Shaping a nanobody to a four helix bundle protein

The surface covered by this nanobody is a largely helical face of a four helix bundle protein from Katanobacteria, where charged and hydrophobic side chains lie close together. All structures and binding effects described here are inferred by computation, and none has been observed in an experiment.

Target sequence: MLSRQDQLVERLTKFALDCANLLKSLSLTEQNKIYGKQLVRSSSSIGANYVEATVASSKKEFANCVNIARREAKESLYWLNLLRKVSNSTDFIDLVDESEQILRILSAMVKTSKLE

Starting nanobody: QVQLQESGGGLVQAGGSLRLSCAASGRTDSIRIMGWFRQAPGTEREFVAAIIWSLGSTYYADSVKGRFTISIDKAKNTVYLQMNSLKPEDTAVYYCAAVGPRGRLSGGAYWGQGTQVTVSS

Folding the sequences together gives this model.
């Protein structure tokens, strides 16, 4: 009996944890270390900003917080695309797809919240 | 939910080509990824190729890169695997996989019944 907001928080949390786990399987080149740190930061920031949106006191505040989460999802997809050049595991493919789905969800929320 | 039907398997000489097809029916508007796996007797099922439906991005196992090409026809809800330069080690049952809203290639995908590909030397 989770709300739609609680369900999305759980999904964003799992995404961040799965991204961190993906990095354990990569070779420890300098580029992978640098890109990996960026992915950990951006993927965890999606959920953090969405959680802030769930306690917004106005529709404008909600839209701003969700828009920040959307930008972090776009950034996460970018880092995943850079990292995928060194890995084609099915877990990696799943995370690229999930990042795109999260981006679509958050983009729709931003659009809907701007209709006032 | 989603039903998958493979076709196109058969017997071919080494160096030859085959094209596998997998038609999806049912709740096809929810498909996110389609792909191909294969399993030879006595081995675990292994990843061959995948395509992300919305992005068109393709992925291949190292053993098939340059020889196999995955593609889709969204109007027909069909994924294809063009297999060129076939080798005896490509002999396997090939399974089509489709990933819905909550599944993953790594678990929870829908599977077809498989089609046998046999490559003779």
């Amino acid at each position: 009996m989770l709300s739609r907001q609680d369900q999305l928080v759980e999904r964003l949390t799992k995404f961040a944890l799965d991204c961190a786990n993906l990095l354990k399987s990569l070779s420890l080149t300098e580029q992978n270390k640098i890109y990996g740190k960026q992915l950990v930061r951006s993927s965890s920031s999606i959920g953090a900003n969405y959680v802030e949106a769930t306690v917004a006191s106005s529709k404008k505040e909600f839209a701003n917080c969700v828009n920040i989460a959307r930008r972090e999802a776009k950034e996460s997809l970018y880092w995943l695309n850079l990292l995928r050049k060194v890995s084609n595991s099915t877990d990696f493919i799943d995370l690229v797809d999930e990042s795109e789905q999260i981006l679509r969800i958050l983009s729709a929320m931003v659009k809907t919240s701007k209709l006032e | 939910q989603v039903q998958l039907q493979e076709s196109g398997g058969g017997l071919v000489q080494a160096g030859g080509s085959l094209r596998l097809s997998c038609a999806a029916s049912g709740r096809t508007d929810s498909i996110r990824i389609m792909g191909w796996f294969r399993q030879a007797p006595g081995t675990e099922r292994e990843f061959v190729a995948a395509i992300i439906w919305s992005l068109g991005s393709t992925y291949y196992a190292d053993s098939v890169k340059g020889r196999f090409t995955i593609s889709i026809d969204k109007a027909k809800n069909t994924v294809y695997l063009q297999m060129n330069s076939l080798k005896p080690e490509d002999t396997a049952v090939y399974y089509c996989a489709a990933v819905g809203p909550r599944g993953r290639l790594s678990g929870g995908a829908y599977w077809g019944q498989g089609t046998q590909v046999t490559v003779s030397s």

Residues are numbered sequentially along each chain, without an antibody numbering scheme. Mutations are always in the binder, mostly in its binding loops, the CDRs. At the start, binder R32 forms a salt bridge with target D97, binder F47, I52, Y59 and L105 gather around target I93, and binder L105 and S106 hydrogen bond to target D94. Each trial is compared with the parent sequence, meaning the best design so far.

Problem: Trial 1 makes L55→K in CDR2 + R102→L in CDR3. What is the effect?

Solution: The pair is predicted to weaken binding greatly, and no reliable complex emerges. Binder L55 rests against target E100 in the parent, while binder R102 has no lasting contact. Lysine might seem a natural partner for glutamate, but leucine's nonpolar bulk may matter more here. Either mutation could be responsible.

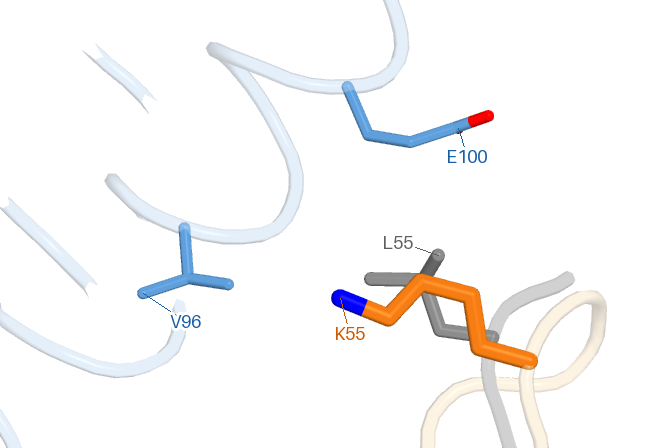
L55→K is drawn on the parent's pose near target V96 and E100, with the old side chain gray, the new one orange and target residues blue. Only one of the repeated predictions is pictured each time, with dashes for its possible hydrogen bonds; some don't hold up in repeat predictions, and the text doesn't count them.

Problem: Trial 2 combines S54→Y in CDR2 + L105→I in CDR3. How does it compare?

Solution: Predicted binding is about the same, so the parent stays. Serine only grazes the target, whereas tyrosine hydrogen bonds to target D97 and Q101 and lies against target E100 and R104. Isoleucine keeps the contact with target I93 and the backbone bond to D94 but loses T90. Gains and losses may cancel.

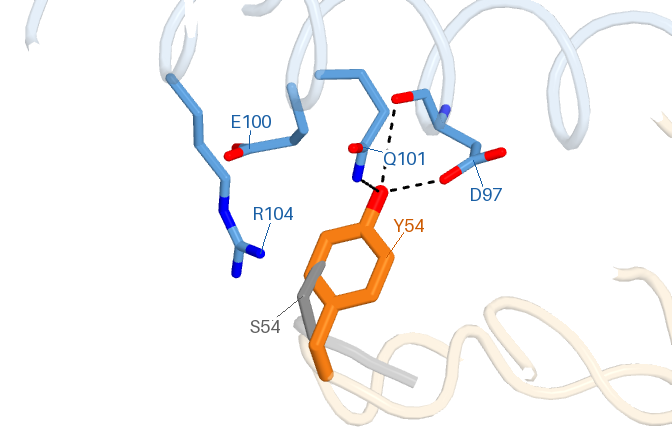
S54→Y is shown with target D97, E100, Q101 and R104.

Problem: What follows in trial 3 from P101→G + G107→K, both in CDR3?

Solution: This is a better predicted binder and becomes the parent sequence. The contacts explain little: the new glycine just brushes target Q101, and position 107 has no steady partner before or after. Exchanging rigid proline for flexible glycine may let the loop settle, but neither mutation is tested alone.

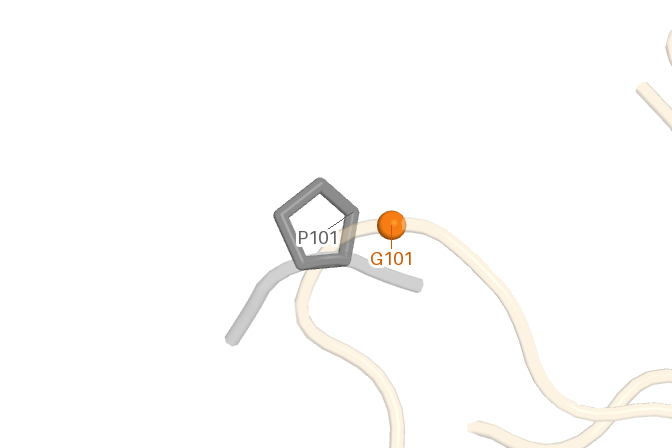
P101→G is shown, with no target residue near enough to draw.

Problem: Trial 4 introduces Y59→F in CDR2 + L105→Q in CDR3. What happens?

Solution: The variant is a far poorer predicted binder and cannot be placed confidently on the target. In the parent, binder Y59 lies against target R84, F92 and I93, and binder L105 covers target T90 and I93. Losing the tyrosine hydroxyl, putting a polar amide beside I93, or both could account for this.

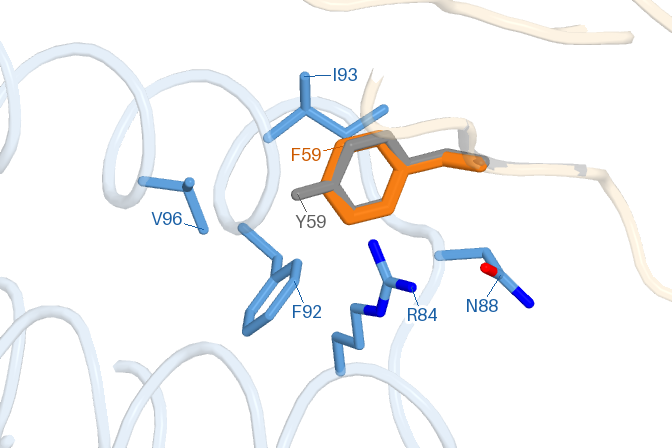
Y59→F is drawn on the parent's pose beside target R84, F92 and I93.

Problem: Trial 5 changes only R104→Y in the binder's CDR3. How does it fare?

Solution: It is predicted to weaken binding and is dropped. Both side chains touch target D94, and tyrosine removes a close approach to the like charge of target K14, so these contacts do not explain the loss. Arginine may suit the nearby acids, including target D18, its salt bridge partner in the starting design.

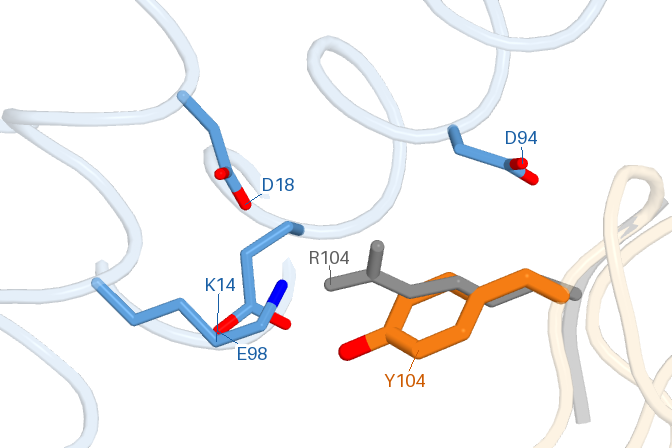
Binder R104→Y is shown among target K14, D18, D94 and E98.

Problem: What does trial 6 produce with S54→Y + S57→W, both in CDR2?

Solution: The pair is predicted to strengthen binding and is carried forward. Binder S57 hardly reaches target R84, but tryptophan spreads across target N81, R84 and V96. Position 54 trades a hydrogen bond to target E100 for packing against it. The broad indole ring plausibly fills unused space, though its share of the gain is not isolated.

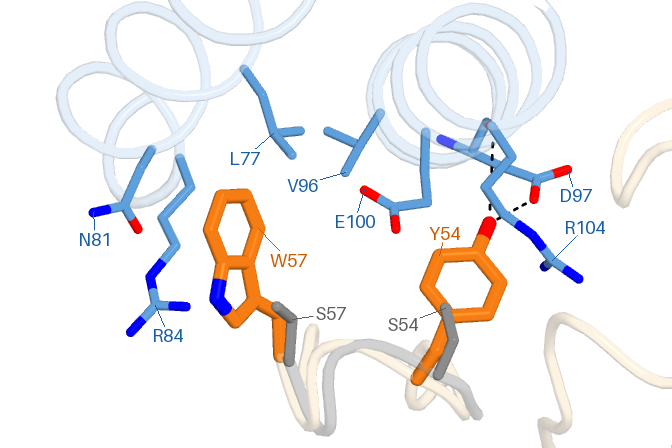
S57→W + S54→Y are shown with target N81, R84, V96 and E100.

Problem: Trial 7 makes R102→T + L105→M in CDR3. What is the result?

Solution: Predicted binding holds level, and the parent is kept. Position 102 stays out of steady contact. Methionine retains target T90 and the backbone bond to D94, while its packing shifts from I93 to D94. As in trial 2, another nonpolar side chain seems acceptable at 105.

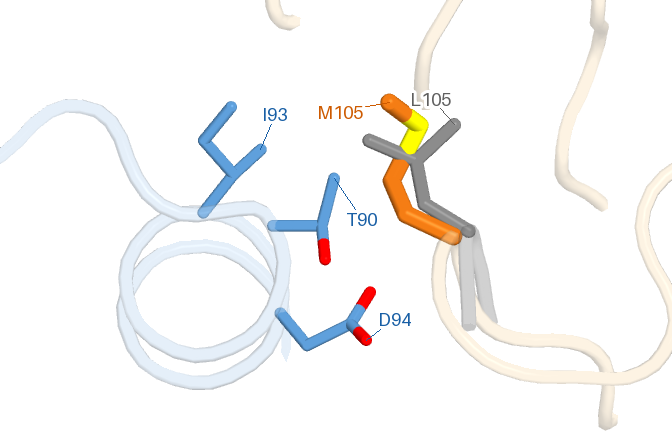
L105→M is shown with target T90, I93 and D94.

Problem: Trial 8 makes the single CDR2 mutation Y54→L. Does it matter?

Solution: It leaves predicted binding essentially unchanged and is not adopted. Tyrosine leans on target E100, while leucine only skims target E100 and R104. The ring at 54 therefore seems dispensable, which indirectly points to W57 as the more useful mutation of trial 6.

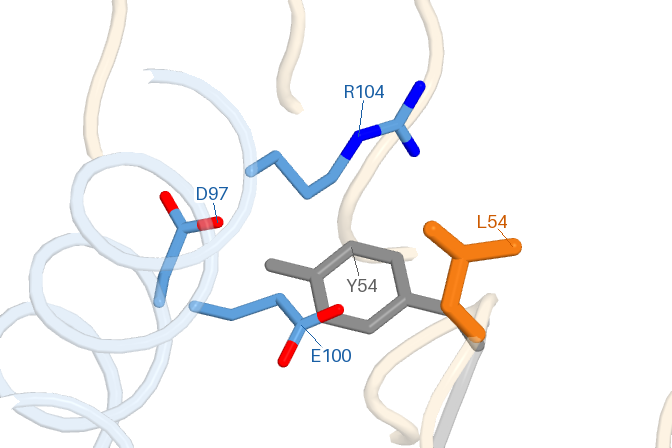
Y54→L is shown with target D97, E100 and R104.

Problem: How does the design respond in trial 9 to V99→I in CDR3?

Solution: The result is a poorer predicted binder, so valine stays. Valine makes a marginal contact with target D97, and isoleucine makes no steady one. So small a difference hardly explains the outcome, although the extra carbon might disturb the base of the loop.

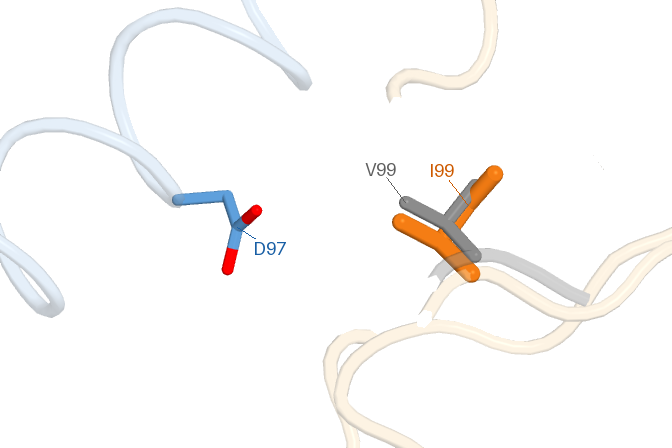
V99→I is shown near target D97.

Problem: Trial 10 spans the CDRs with I33→R + Y59→L + S106→F. What is the effect?

Solution: Together they are predicted to weaken binding severely, leaving no trustworthy model of the complex. In the parent, binder I33 touches target D97, Y59 covers target R84, F92 and I93, and S106 hydrogen bonds to target D94. Phenylalanine cannot supply serine's hydroxyl, but with so much altered the cause remains open.

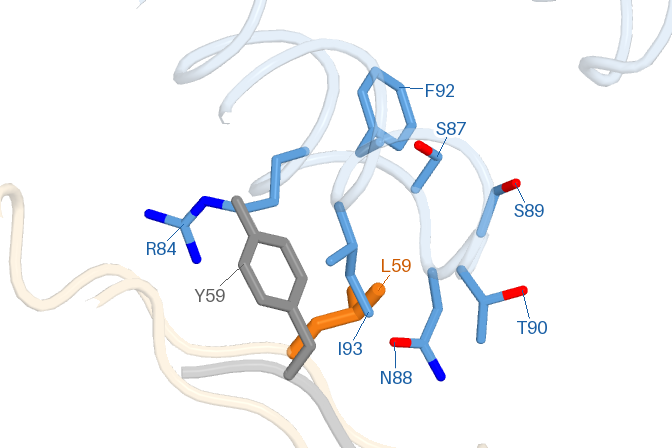
Y59→L is shown with target R84, F92, I93 and their neighbors.

Problem: What comes of Y59→L in CDR2 + L105→H in CDR3 in trial 11?

Solution: Predicted binding falls sharply, and the binder finds no dependable position. Both original residues meet target I93. Leucine offers less surface than tyrosine, and histidine is more polar than leucine, so either could spoil the fit around that hydrophobic side chain.

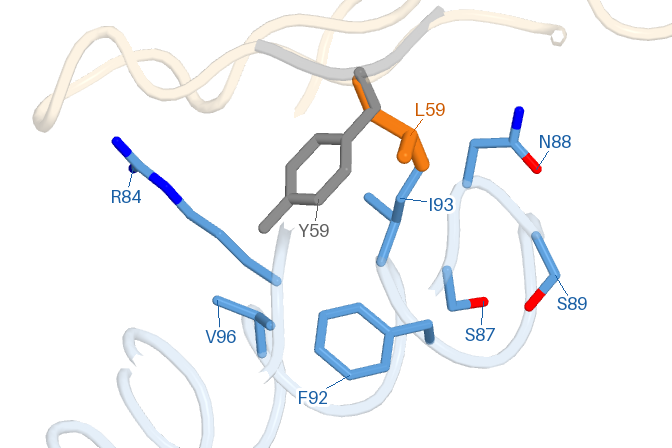
Y59→L is drawn on the parent's pose beside target R84, F92, I93 and V96.

Problem: Trial 12 pairs Y59→T in CDR2 + R104→N in CDR3. How does it compare?

Solution: This is a much poorer predicted binder, with no convincing docked structure. Threonine is probably too short to span target R84, F92 and I93 as tyrosine does. Asparagine also removes the positive charge next to target D94, and trial 5 suggests that losing this arginine has its own cost.

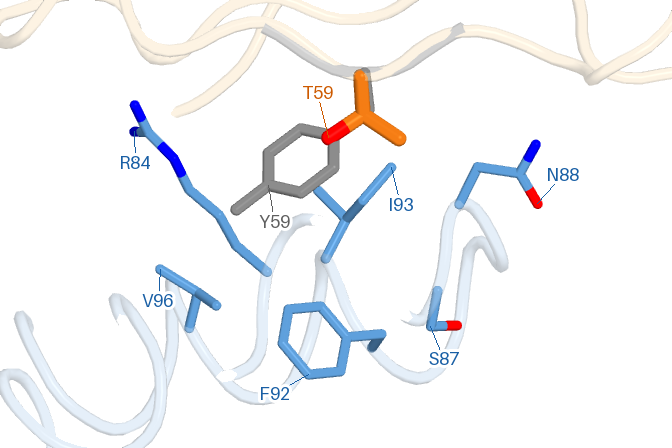
Y59→T is drawn on the parent's pose beside target R84, F92 and I93.

Problem: Trial 13 makes W53→R alone in CDR2. What happens?

Solution: The mutation is predicted to strengthen binding and joins the parent sequence. Neither residue touches the target consistently, so contacts give no explanation. A change in loop shape is possible, as is longer-range attraction to the target's acidic residues.

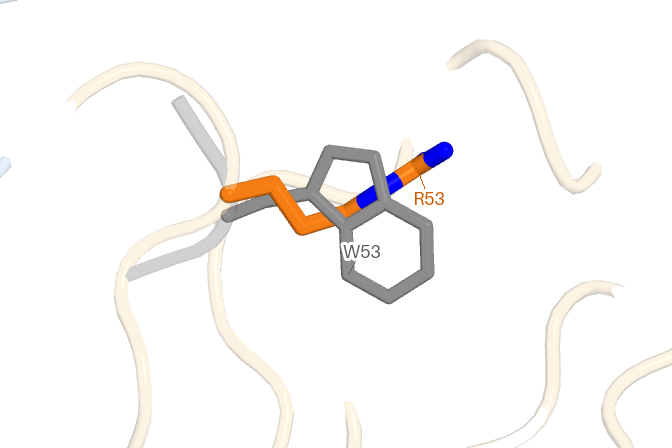
W53→R is shown, with no target residue close enough to appear.

Problem: What is the effect in trial 14 of I52→L + Y54→R + Y59→W, all in CDR2?

Solution: The combination gives a better predicted binder, which becomes the parent. Tryptophan keeps target F92 and I93, extends over R84, N88 and V96, and hydrogen bonds to the R84 backbone, as its indole NH allows. Binder R54 forms a salt bridge with target E100, though it nears the like charge of target R104, with which tyrosine had hydrogen bonded.

Meanwhile, position 52 loses target I93 and only grazes V96, and binder F47 loses target T90. The new contacts at 54 and 59 presumably outweigh these losses, but the credit belongs to the set.

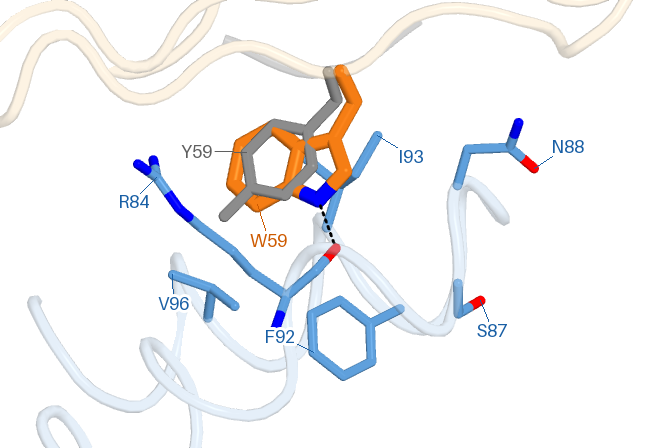
Y59→W is shown with target R84, N88, F92, I93 and V96.

Problem: Trial 15 alters each CDR with R32→Y + L55→R + L105→S. How does it fare?

Solution: Binding is predicted to weaken drastically, and no credible complex is obtained. Tyrosine cannot keep binder R32's salt bridge with target D97. Arginine puts a charge where binder L55 meets target L77 and E100, and serine shrinks the cover over target T90 and I93. Any of these could be costly.

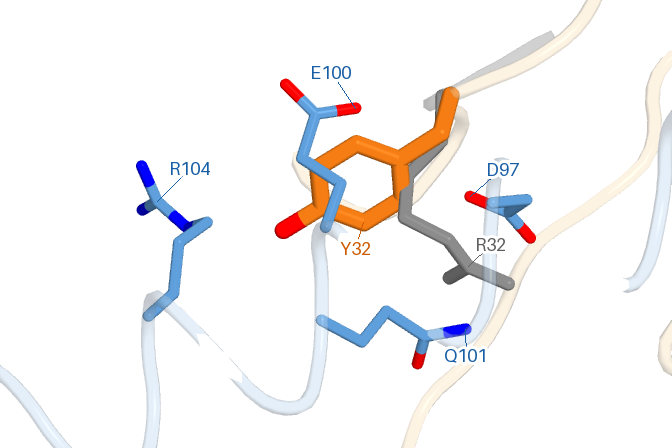
R32→Y is drawn on the parent's pose near target D97 and Q101.

Problem: What follows in trial 16 from G101→Y + S106→R in CDR3?

Solution: The variant is a far poorer predicted binder. Tyrosine finds no steady partner, and arginine hydrogen bonds to target T90 instead of D94. Other contacts shift too: binder L55 leaves target L77, and W59 loses its bond to the R84 backbone. The added bulk may displace the whole binder.

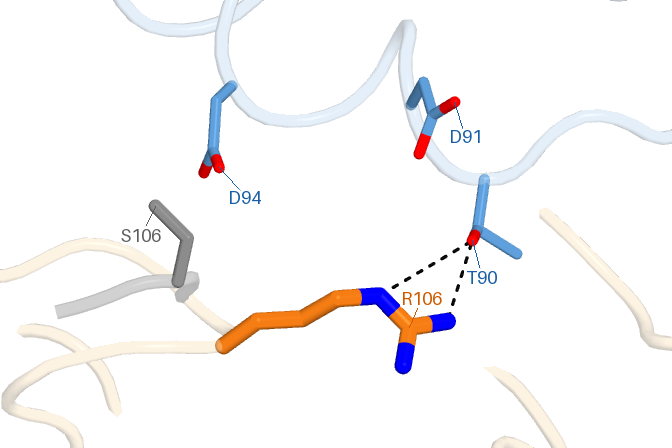
S106→R is shown with target T90, D91 and D94.

Problem: Trial 17 makes W57→F + W59→Y in CDR2. What is the result?

Solution: The pair is predicted to weaken binding, and both tryptophans stay. Phenylalanine keeps target N81 and V96 but loses L77 and R84. Tyrosine retains only target F92 and I93 and forms no backbone bond to R84. Despite some gains elsewhere, the smaller rings appear to cover this surface less well.

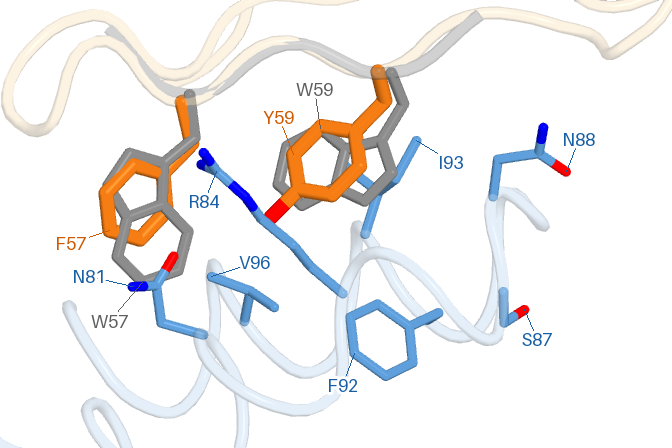
W57→F + W59→Y are shown with target N81, R84, F92, I93 and V96.

Problem: How does trial 18 turn out, with R102→Q + S106→H in CDR3?

Solution: Predicted binding drops steeply, so the parent stands. Histidine only brushes target T90 and D94, losing serine's hydrogen bonds, and the wider contacts shift as in trial 16. Position 102 has no steady partner and tolerated threonine in trial 7, which makes S106→H the likelier cause.

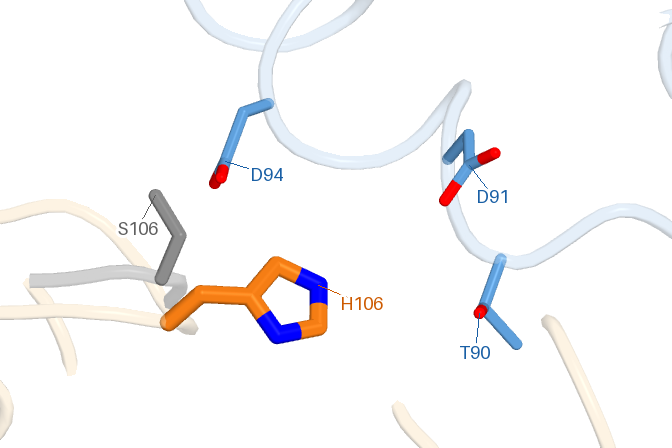
S106→H is shown with target T90, D91 and D94.

The best design overall comes from trial 14. It is a far better predicted binder than the start, with a confidently modelled interface, and carries I52→L + W53→R + S54→R + S57→W + Y59→W + P101→G + G107→K.

Final nanobody: QVQLQESGGGLVQAGGSLRLSCAASGRTDSIRIMGWFRQAPGTEREFVAAILRRLGWTWYADSVKGRFTISIDKAKNTVYLQMNSLKPEDTAVYYCAAVGGRGRLSKGAYWGQGTQVTVSS

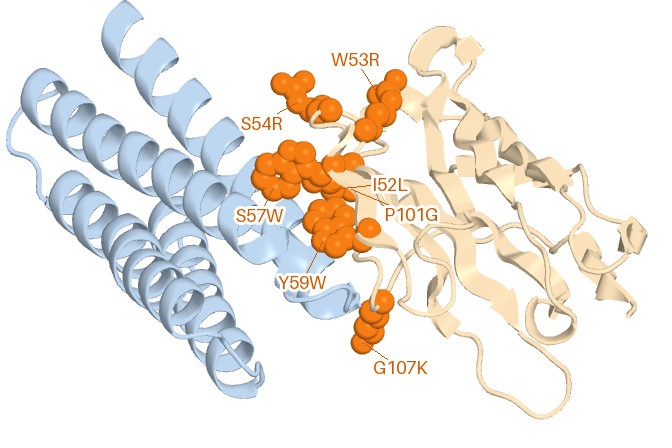
The final complex shows the target in pale blue, the binder in pale orange and the side chains that differ from the start as orange spheres.

Against this target, the predictions favor broad aromatic cover of the patch around target L77, R84, F92, I93 and V96, best supplied here by tryptophans at binder 57 and 59. They also favor nonpolar side chains at binder 55, beside target L77 and E100, and at 105, beside target T90 and I93. For the target's acids, they favor binder R32 opposite D97, and binder R104 and a small, hydrogen-bonding S106 at D94. Binder R54 pairs with target E100, though that position seems more forgiving. Binder R53, G101 and K107 accompany predicted gains that contacts do not explain.

The predictions argue against small side chains at binder 59, bulky ones at 106, polar ones at 105, positive charge at 55, isoleucine at 99 and replacing the arginine at 104. Most of these warnings come from combined mutations, so they are less certain than the single-mutation results at 99 and 104.